Engineer: A leucine on a helix of our target, large ribosomal subunit protein uL23 from Vesicomyosocius okutanii, touches all three CDR loops of the starting nanobody.

The target sequence is: MNQEKVLKTLLMPIVSEKMTMLSANNQYAFKVRMDSSKREIKAAVEILLGVNVENVTTLIVKGKKKIFKGRTGSRPNWKKAMVKVSAGQIIDVNRT

The starting nanobody is: EVQLVESGGGLVQAGGSLRLSCVASGITDGLYAMAWYRQPPGNERDWVATIVGSLTFYADSVKGRFTVSRDNAKNTLYLQMNSLEPEDTATYYCWDYRRIIWGQGTLVTVSS

Computed backbone of the complex, before any changes:
């Protein structure tokens, strides 16, 4: 497994009111590469966040339509990953 | 609570160098997995560089010019930027993967 490719899988954390509700249940959301697999996403999260991943769910988010100079266009579709981690591992990793 | 505060941004001529700092406060176990992102004016925030453990890796657009490093005695993440170009103009943000937190950003402007 190419470690650099795996670690680049997580493009952007998603921060929203929904993510706040998900974090209370040890779930986090990320924008990920379209060509990523659940196995790659799990590995990236475990390495970068230092946690055990219990579950990964992915979905394709449709790009929003945009009107620019009287023309209709859309942003590219993107892949969202929902990751559930083991309880008590992520938010306050105190090594004391 | 954990806070990340970036500094070191400013105006610099093309070809110049700048070092950004990101000081983390409220941590007890040091910095491990950190990244720099940048947001050019009017554009989305883009990934620049990541350090995790002893590994570093970079976006193609900055490879060979930028160096990410970490000083855990000072809880500080650095970005050394050399050979700056006008397209490097952006607000630079640090990111802590494990604590899921952004800094507030520091503006870098590169003039021609």
């Amino acid at each position: 497994m190419n470690q650099e490719k795996v670690l680049k899988t997580l493009l952007m954390p998603i921060v929203s009111e929904k993510m706040t509700m998900l974090s209370a249940n040890n779930q986090y959301a990320f924008k990920v590469r379209m060509d990523s697999s659940k196995r790659e996403i799990k590995a990236a999260v475990e390495i970068l966040l230092g946690v055990n991943v219990e579950n990964v769910t992915t979905l394709i988010v449709k790009g929003k339509k945009k009107i620019f100079k009287g023309r209709t266009g859309s942003r590219p579709n993107w892949k969202k990953a929902m990751v559930k981690v083991s309880a008590g591992q992520i938010i306050d990793v105190n090594r004391t | 609570e954990v806070q990340l505060v970036e500094s070191g941004g400013g105006l610099v001529q093309a070809g110049g160098s700048l070092r950004l700092s990101c000081v983390a406060s409220g941590i007890t176990d040091g910095l491990y997995a950190m990244a720099w992102y940048r947001q050019p004016p009017g554009n989305e925030r883009d990934w620049v560089a990541t350090i995790v453990g002893s590994l570093t890796f970079y976006a193609d657009s900055v490879k060979g010019r930028f160096t990410v490093s970490r000083d855990n005695a000072k809880n500080t993440l650095y970005l050394q930027m050399n050979s700056l170009e006008p397209e490097d103009t952006a607000t630079y943000y640090c990111w802590d993967y494990r604590r899921i937190i952004w800094g507030q950003g520091t503006l870098v402007t590169v003039s021609s």

Analyst: That is target L48. Numbering is sequential along each chain, with no antibody scheme. Every structure and binding verdict here is computed, not measured. Each trial modifies the reference, the best design so far, and is compared with it.

Engineer: What comes of the nanobody substitutions F57R in CDR2 and Y97I in CDR3?

Analyst: The design is expected to be a much weaker binder. F57 lies against target E4, L7 and K8, and Y97 against target L48. With both rings replaced, no reliable pose emerges, and their effects can't be separated.

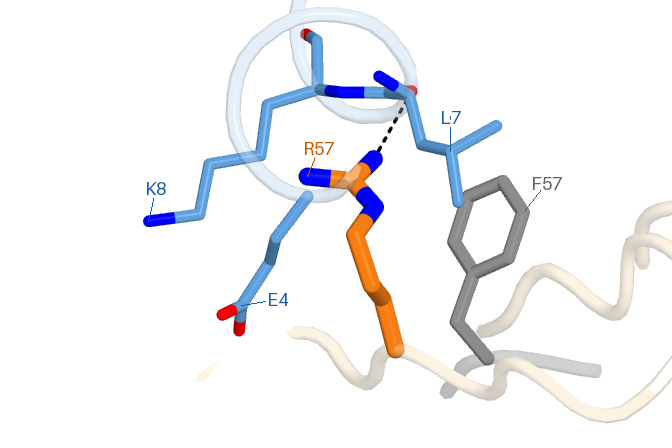
F57R beside target E4, L7 and K8, with the old side chain gray, the new one orange and target residues blue. These views use one predicted model apiece and draw its polar contacts as dashes; the text goes by what most predictions agree on, which may be fewer bonds.

Engineer: And Y32H in CDR1 with R98Y?

Analyst: The modelled interface deteriorates sharply. Y32 only grazes target I47, whereas R98 hydrogen-bonds to the target's L48 backbone and touches its L49. Losing that bond may matter, but the variant's placement is too uncertain to tell.

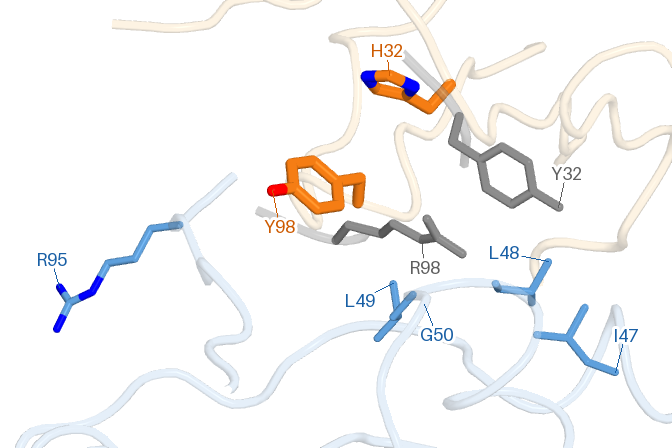
R98Y and Y32H near target I47, L48, L49 and R95.

Engineer: What about L55S and F57Y, both in CDR2?

Analyst: They give a poorer predicted binder, again without a dependable pose. L55 rests on target Q3, on the helix that F57 touches. Both substitutions add polarity, which might weaken packing there.

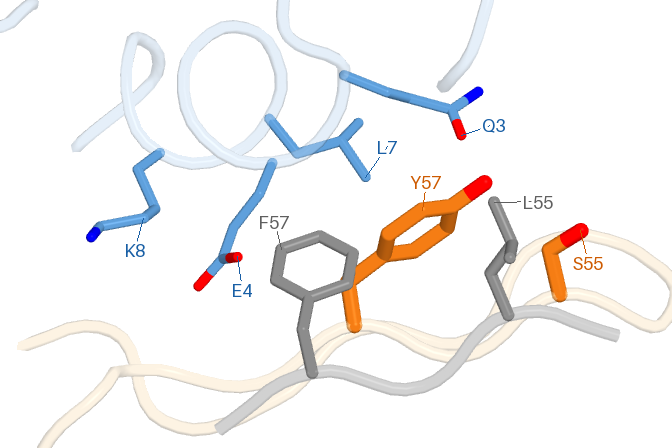
F57Y and L55S beside target Q3, E4, L7 and K8.

Engineer: How does F57I fare alone?

Analyst: The modelled interface improves, and this becomes the reference. Isoleucine keeps the ring's contacts with target E4, L7 and K8, while the binder's L55 now reaches target L7. The smaller hydrophobic side chain may let CDR2 settle more snugly.

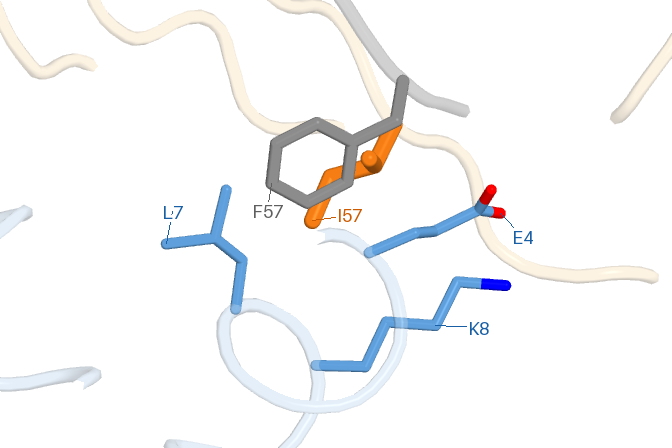
F57I with target E4, L7 and K8.

Engineer: Suppose we make I57Y and, in CDR3, I100M.

Analyst: Predicted binding is about the same, so the reference stays. Tyrosine keeps the same helix partners. I100 only brushes target V15 and L49, while methionine packs against target F30 and I91. That gain may be offset, since L55 leaves target L7 and R98 loses its bond to target L48.

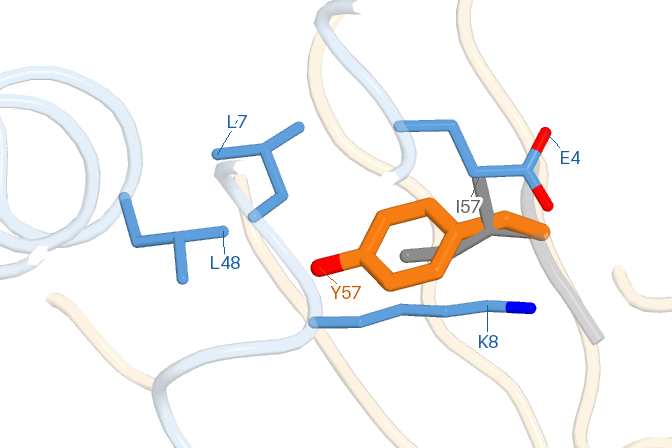
I57Y beside target E4, L7, K8 and L48.

Engineer: What do L55P and R98Q do?

Analyst: This variant is expected to be a weaker binder. Proline gives up target L7 and scarcely reaches target Q3. Glutamine trades arginine's bonds to the target's I47 and L48 backbone for one to its L49. The binder's Y32 gains a bond to target I47, but V52 and Y97 lose packing on target L48 and L49 respectively.

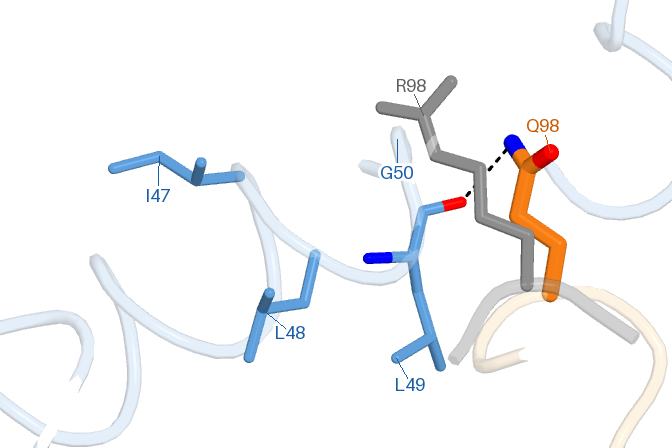
R98Q beside target I47, L48, L49 and G50.

Engineer: And Y58F in CDR2 with Y97R?

Analyst: The result is a far poorer predicted binder, with no trustworthy pose. Y58 bonds to target K8 through its own backbone, which phenylalanine retains. I therefore suspect Y97R, which puts a charge where a ring covers target L48 and L49, though the trial doesn't isolate it.

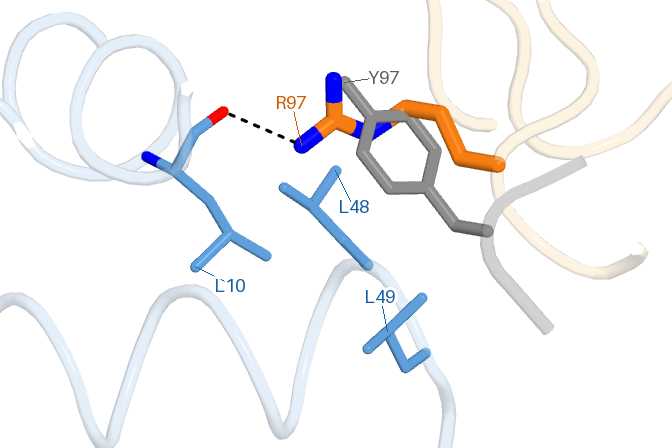
Y97R near target L10, L48 and L49.

Engineer: How about the neighbouring substitutions R99M and I100W?

Analyst: The design is expected to be a stronger binder, and both carry forward. R99 hardly touches target D92, and methionine finds no lasting partner. Tryptophan replaces isoleucine's glancing contacts with packing on target P13, Y28 and F30, although L55 leaves target Q3. A broad ring plausibly suits those proline and aromatic surfaces, but the credit belongs to the pair.

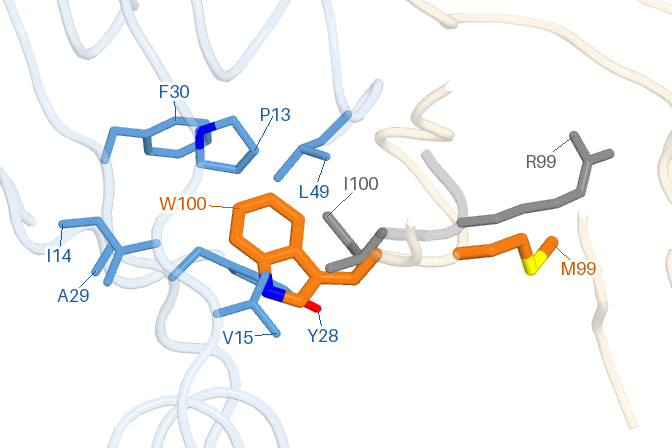
I100W and R99M with target residues including P13, Y28 and F30.

Engineer: What follows from A33S in CDR1 and T50K in CDR2?

Analyst: We get a better predicted binder and a new reference. Serine keeps alanine's packing on target L48 and adds a bond to its backbone. T50 just skims that leucine, whereas lysine bonds to the backbone of target L7 and L10. Framework W47 also gains target L11, while Y58 loses its bond to target K8. Both new side chains probably satisfy exposed backbone carbonyls.

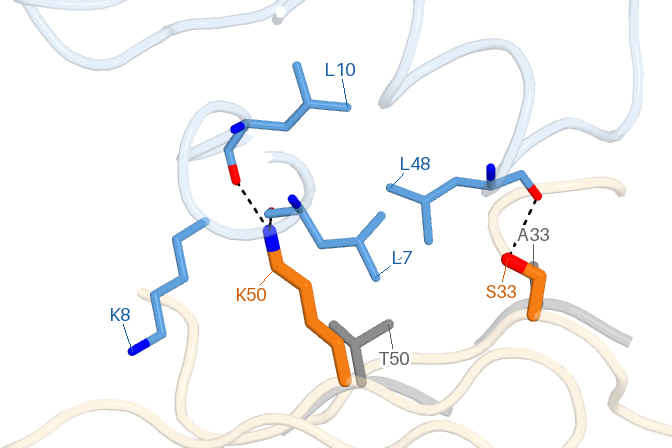
T50K and A33S with target L7, K8, L10 and L48.

Engineer: What happens with S33K and Y97F?

Analyst: The modelled interface deteriorates badly. Lysine keeps serine's contacts, adding a bond to target I47 and packing on target L49. However, residues 97 and 98 both lose target L49, R98 loses its backbone bond, and L55 leaves target L7. Lysine may crowd CDR3, or the tyrosine hydroxyl may matter.

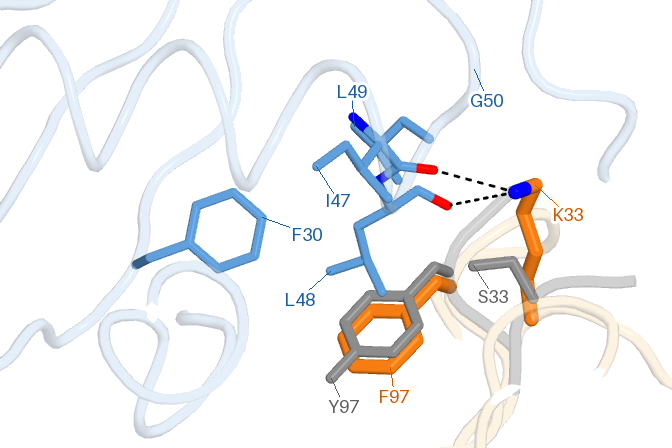
S33K and Y97F near target F30, I47, L48 and L49.

Engineer: Does D29R in CDR1 make a difference?

Analyst: The modelled interface is essentially unchanged, and the reference stands. Aspartate now only grazes target I91, and arginine makes no consistent contact. The position seems too peripheral for charge reversal to matter.

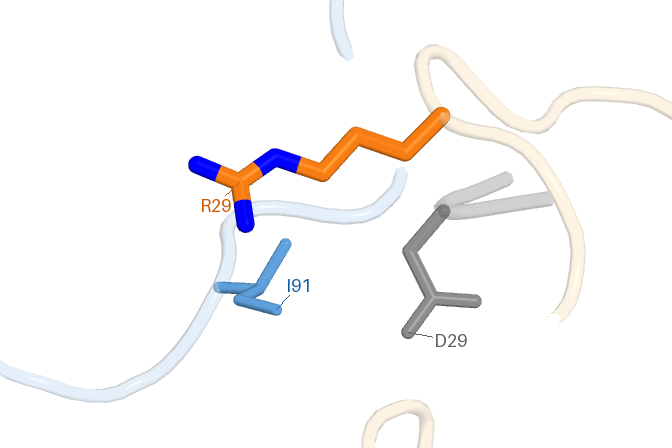
D29R near target I91.

Engineer: And W95L in CDR3?

Analyst: It makes a poorer predicted binder. Tryptophan spans target P13 and V15, while leucine reaches only P13. S33 and V52 also lose packing on target L48, and framework Y37 on target P13, despite a new contact between binder E1 and target T96. The large ring appears to support its neighbours.

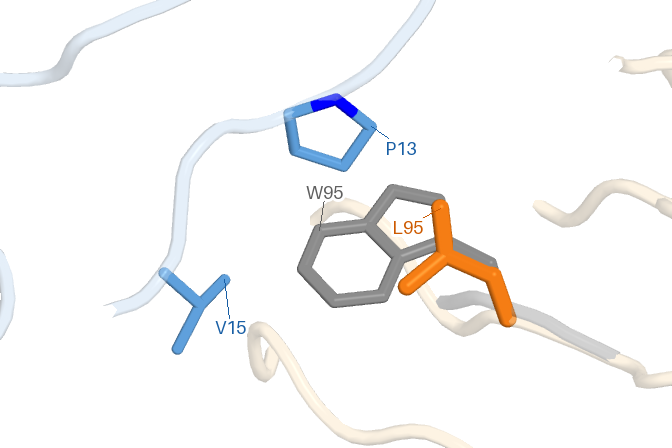
W95L with target P13 and V15.

Engineer: What of I27A and S33T, both in CDR1?

Analyst: Together they are expected to give a weaker binder. Neither residue at 27 steadily touches the target, and threonine keeps serine's contacts. Yet V52 and R98 lose their packing and bond, respectively, with target L48, and L55 leaves target L7. The extra methyl may crowd the site, or I27A may reshape the loop.

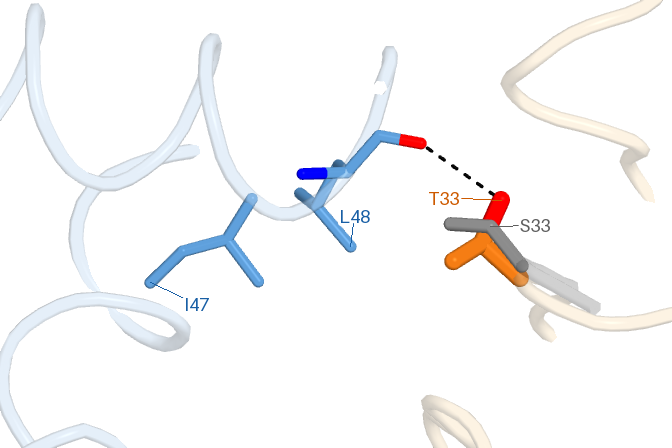
S33T beside target I47 and L48.

Engineer: How do R98M and M99Y turn out?

Analyst: The modelled interface deteriorates. Methionine at 98 still touches target L49, but its side chain cannot supply arginine's bond to target L48. Both positions lose target I91, which M99 packs against in the current reference, and tyrosine merely brushes target R95. S33 and Y97 shed some packing too.

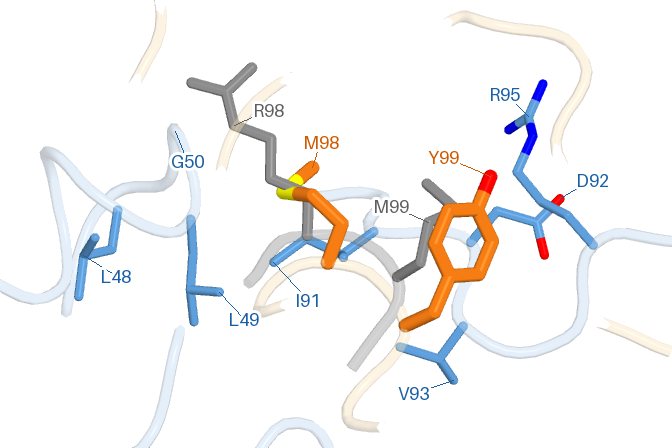
R98M and M99Y near target L48, L49, I91 and R95.

Engineer: What does Y97D do by itself?

Analyst: This design is expected to be a weaker binder. Aspartate retains target L48 but not L49. V52 also leaves target L48, and Y37 loses its bond to the target's L11 backbone. A short, charged side chain is probably poor cover for these leucines.

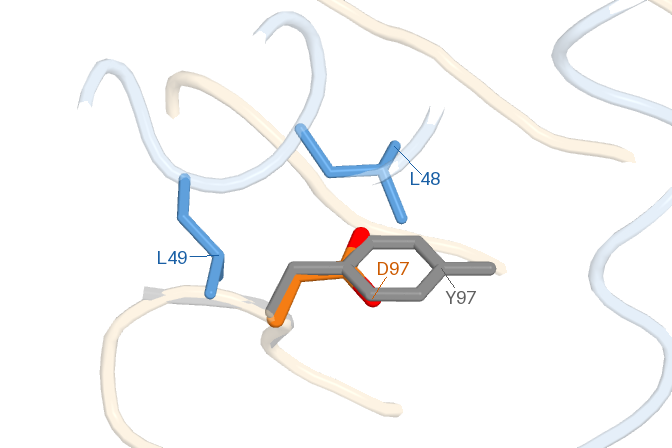
Y97D with target L48 and L49.

Engineer: And Y97L with W100G?

Analyst: It is a much poorer predicted binder, and the pose shifts. Leucine holds only target L48, while glycine abandons target P13, Y28 and F30. Packing by S33, I57 and W95 also thins. Removing both rings likely leaves CDR3 with too little surface to seat itself.

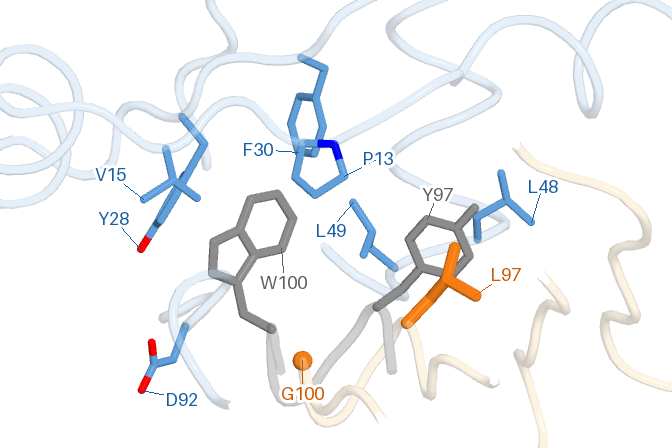
W100G and Y97L near target P13, Y28, F30, L48 and L49.

Engineer: What is the effect of S33L?

Analyst: The modelled interface deteriorates markedly. Leucine packs on target L48 but loses serine's hydrogen bond. W100 gains a bond to target I14, yet R45, V52 and L55 lose target M12, I47 and L7 respectively. Alanine lacks that bond too, so such widespread losses suggest bulk is also a problem.

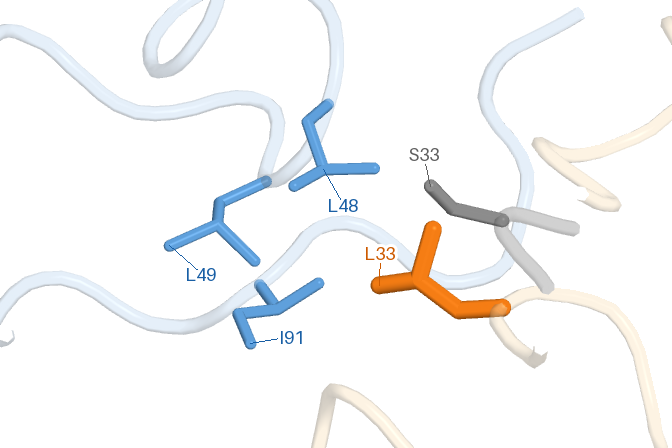
S33L near target L48, L49 and I91.

Engineer: And S33N with Y97V?

Analyst: The pair is expected to make a far weaker binder. Asparagine keeps the bond to target L48 without the packing, and valine still touches both target leucines. R98 loses its backbone bond and its contact with target L49, while V52 replaces L55 on target L7. Another enlargement at 33 again coincides with disturbed neighbours, though valine may contribute.

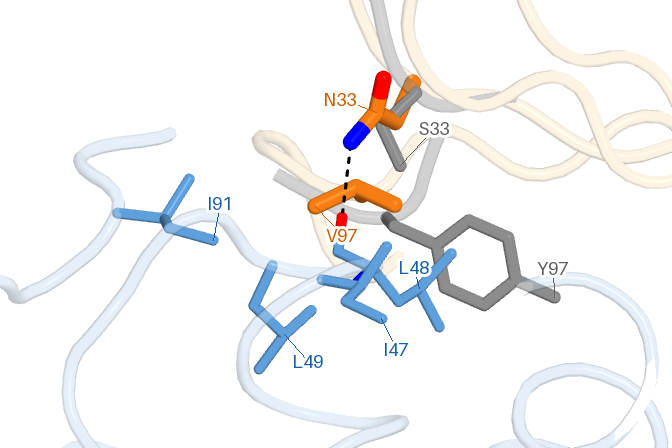
Y97V and S33N near target I47, L48, L49 and I91.

Engineer: Which design is best overall?

Analyst: The one carrying A33S, T50K, F57I, R99M and I100W. It is a far better predicted binder than the start, with a confidently modelled interface.

Its sequence is: EVQLVESGGGLVQAGGSLRLSCVASGITDGLYSMAWYRQPPGNERDWVAKIVGSLTIYADSVKGRFTVSRDNAKNTLYLQMNSLEPEDTATYYCWDYRMWIWGQGTLVTVSS

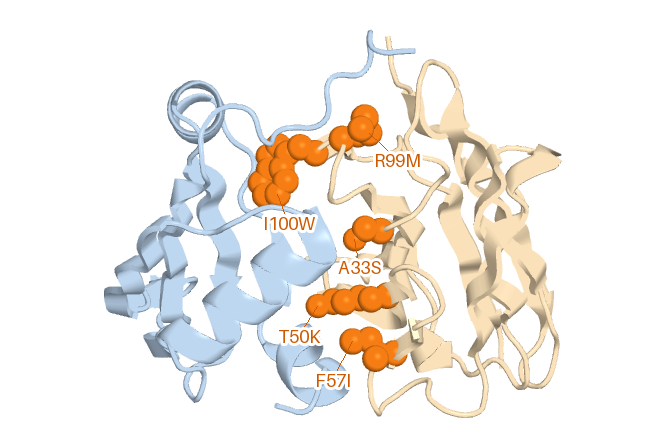
The final complex, with the target pale blue, the binder pale orange and side chains that differ from the start as orange spheres.

Engineer: So what does this target want from a binder?

Analyst: The predictions favor hydrophobic cover combined with hydrogen bonds to the target's backbone. Around target L48 and L49, that means a small serine at binder position 33, valine at 52, tyrosine at 97 and arginine at 98. Tryptophans at 95 and 100 cover target P13, V15, Y28 and F30, while framework Y37, R45 and W102 meet target M12. At the target's first helix, they favor aliphatic side chains at 55 and 57, with lysine at 50 bonding to the L7 and L10 backbone.

They argue against enlarging residue 33, shrinking either CDR3 tryptophan, or replacing Y97 or R98. Only S33L, W95L and Y97D test those warnings singly, so the rest are less certain.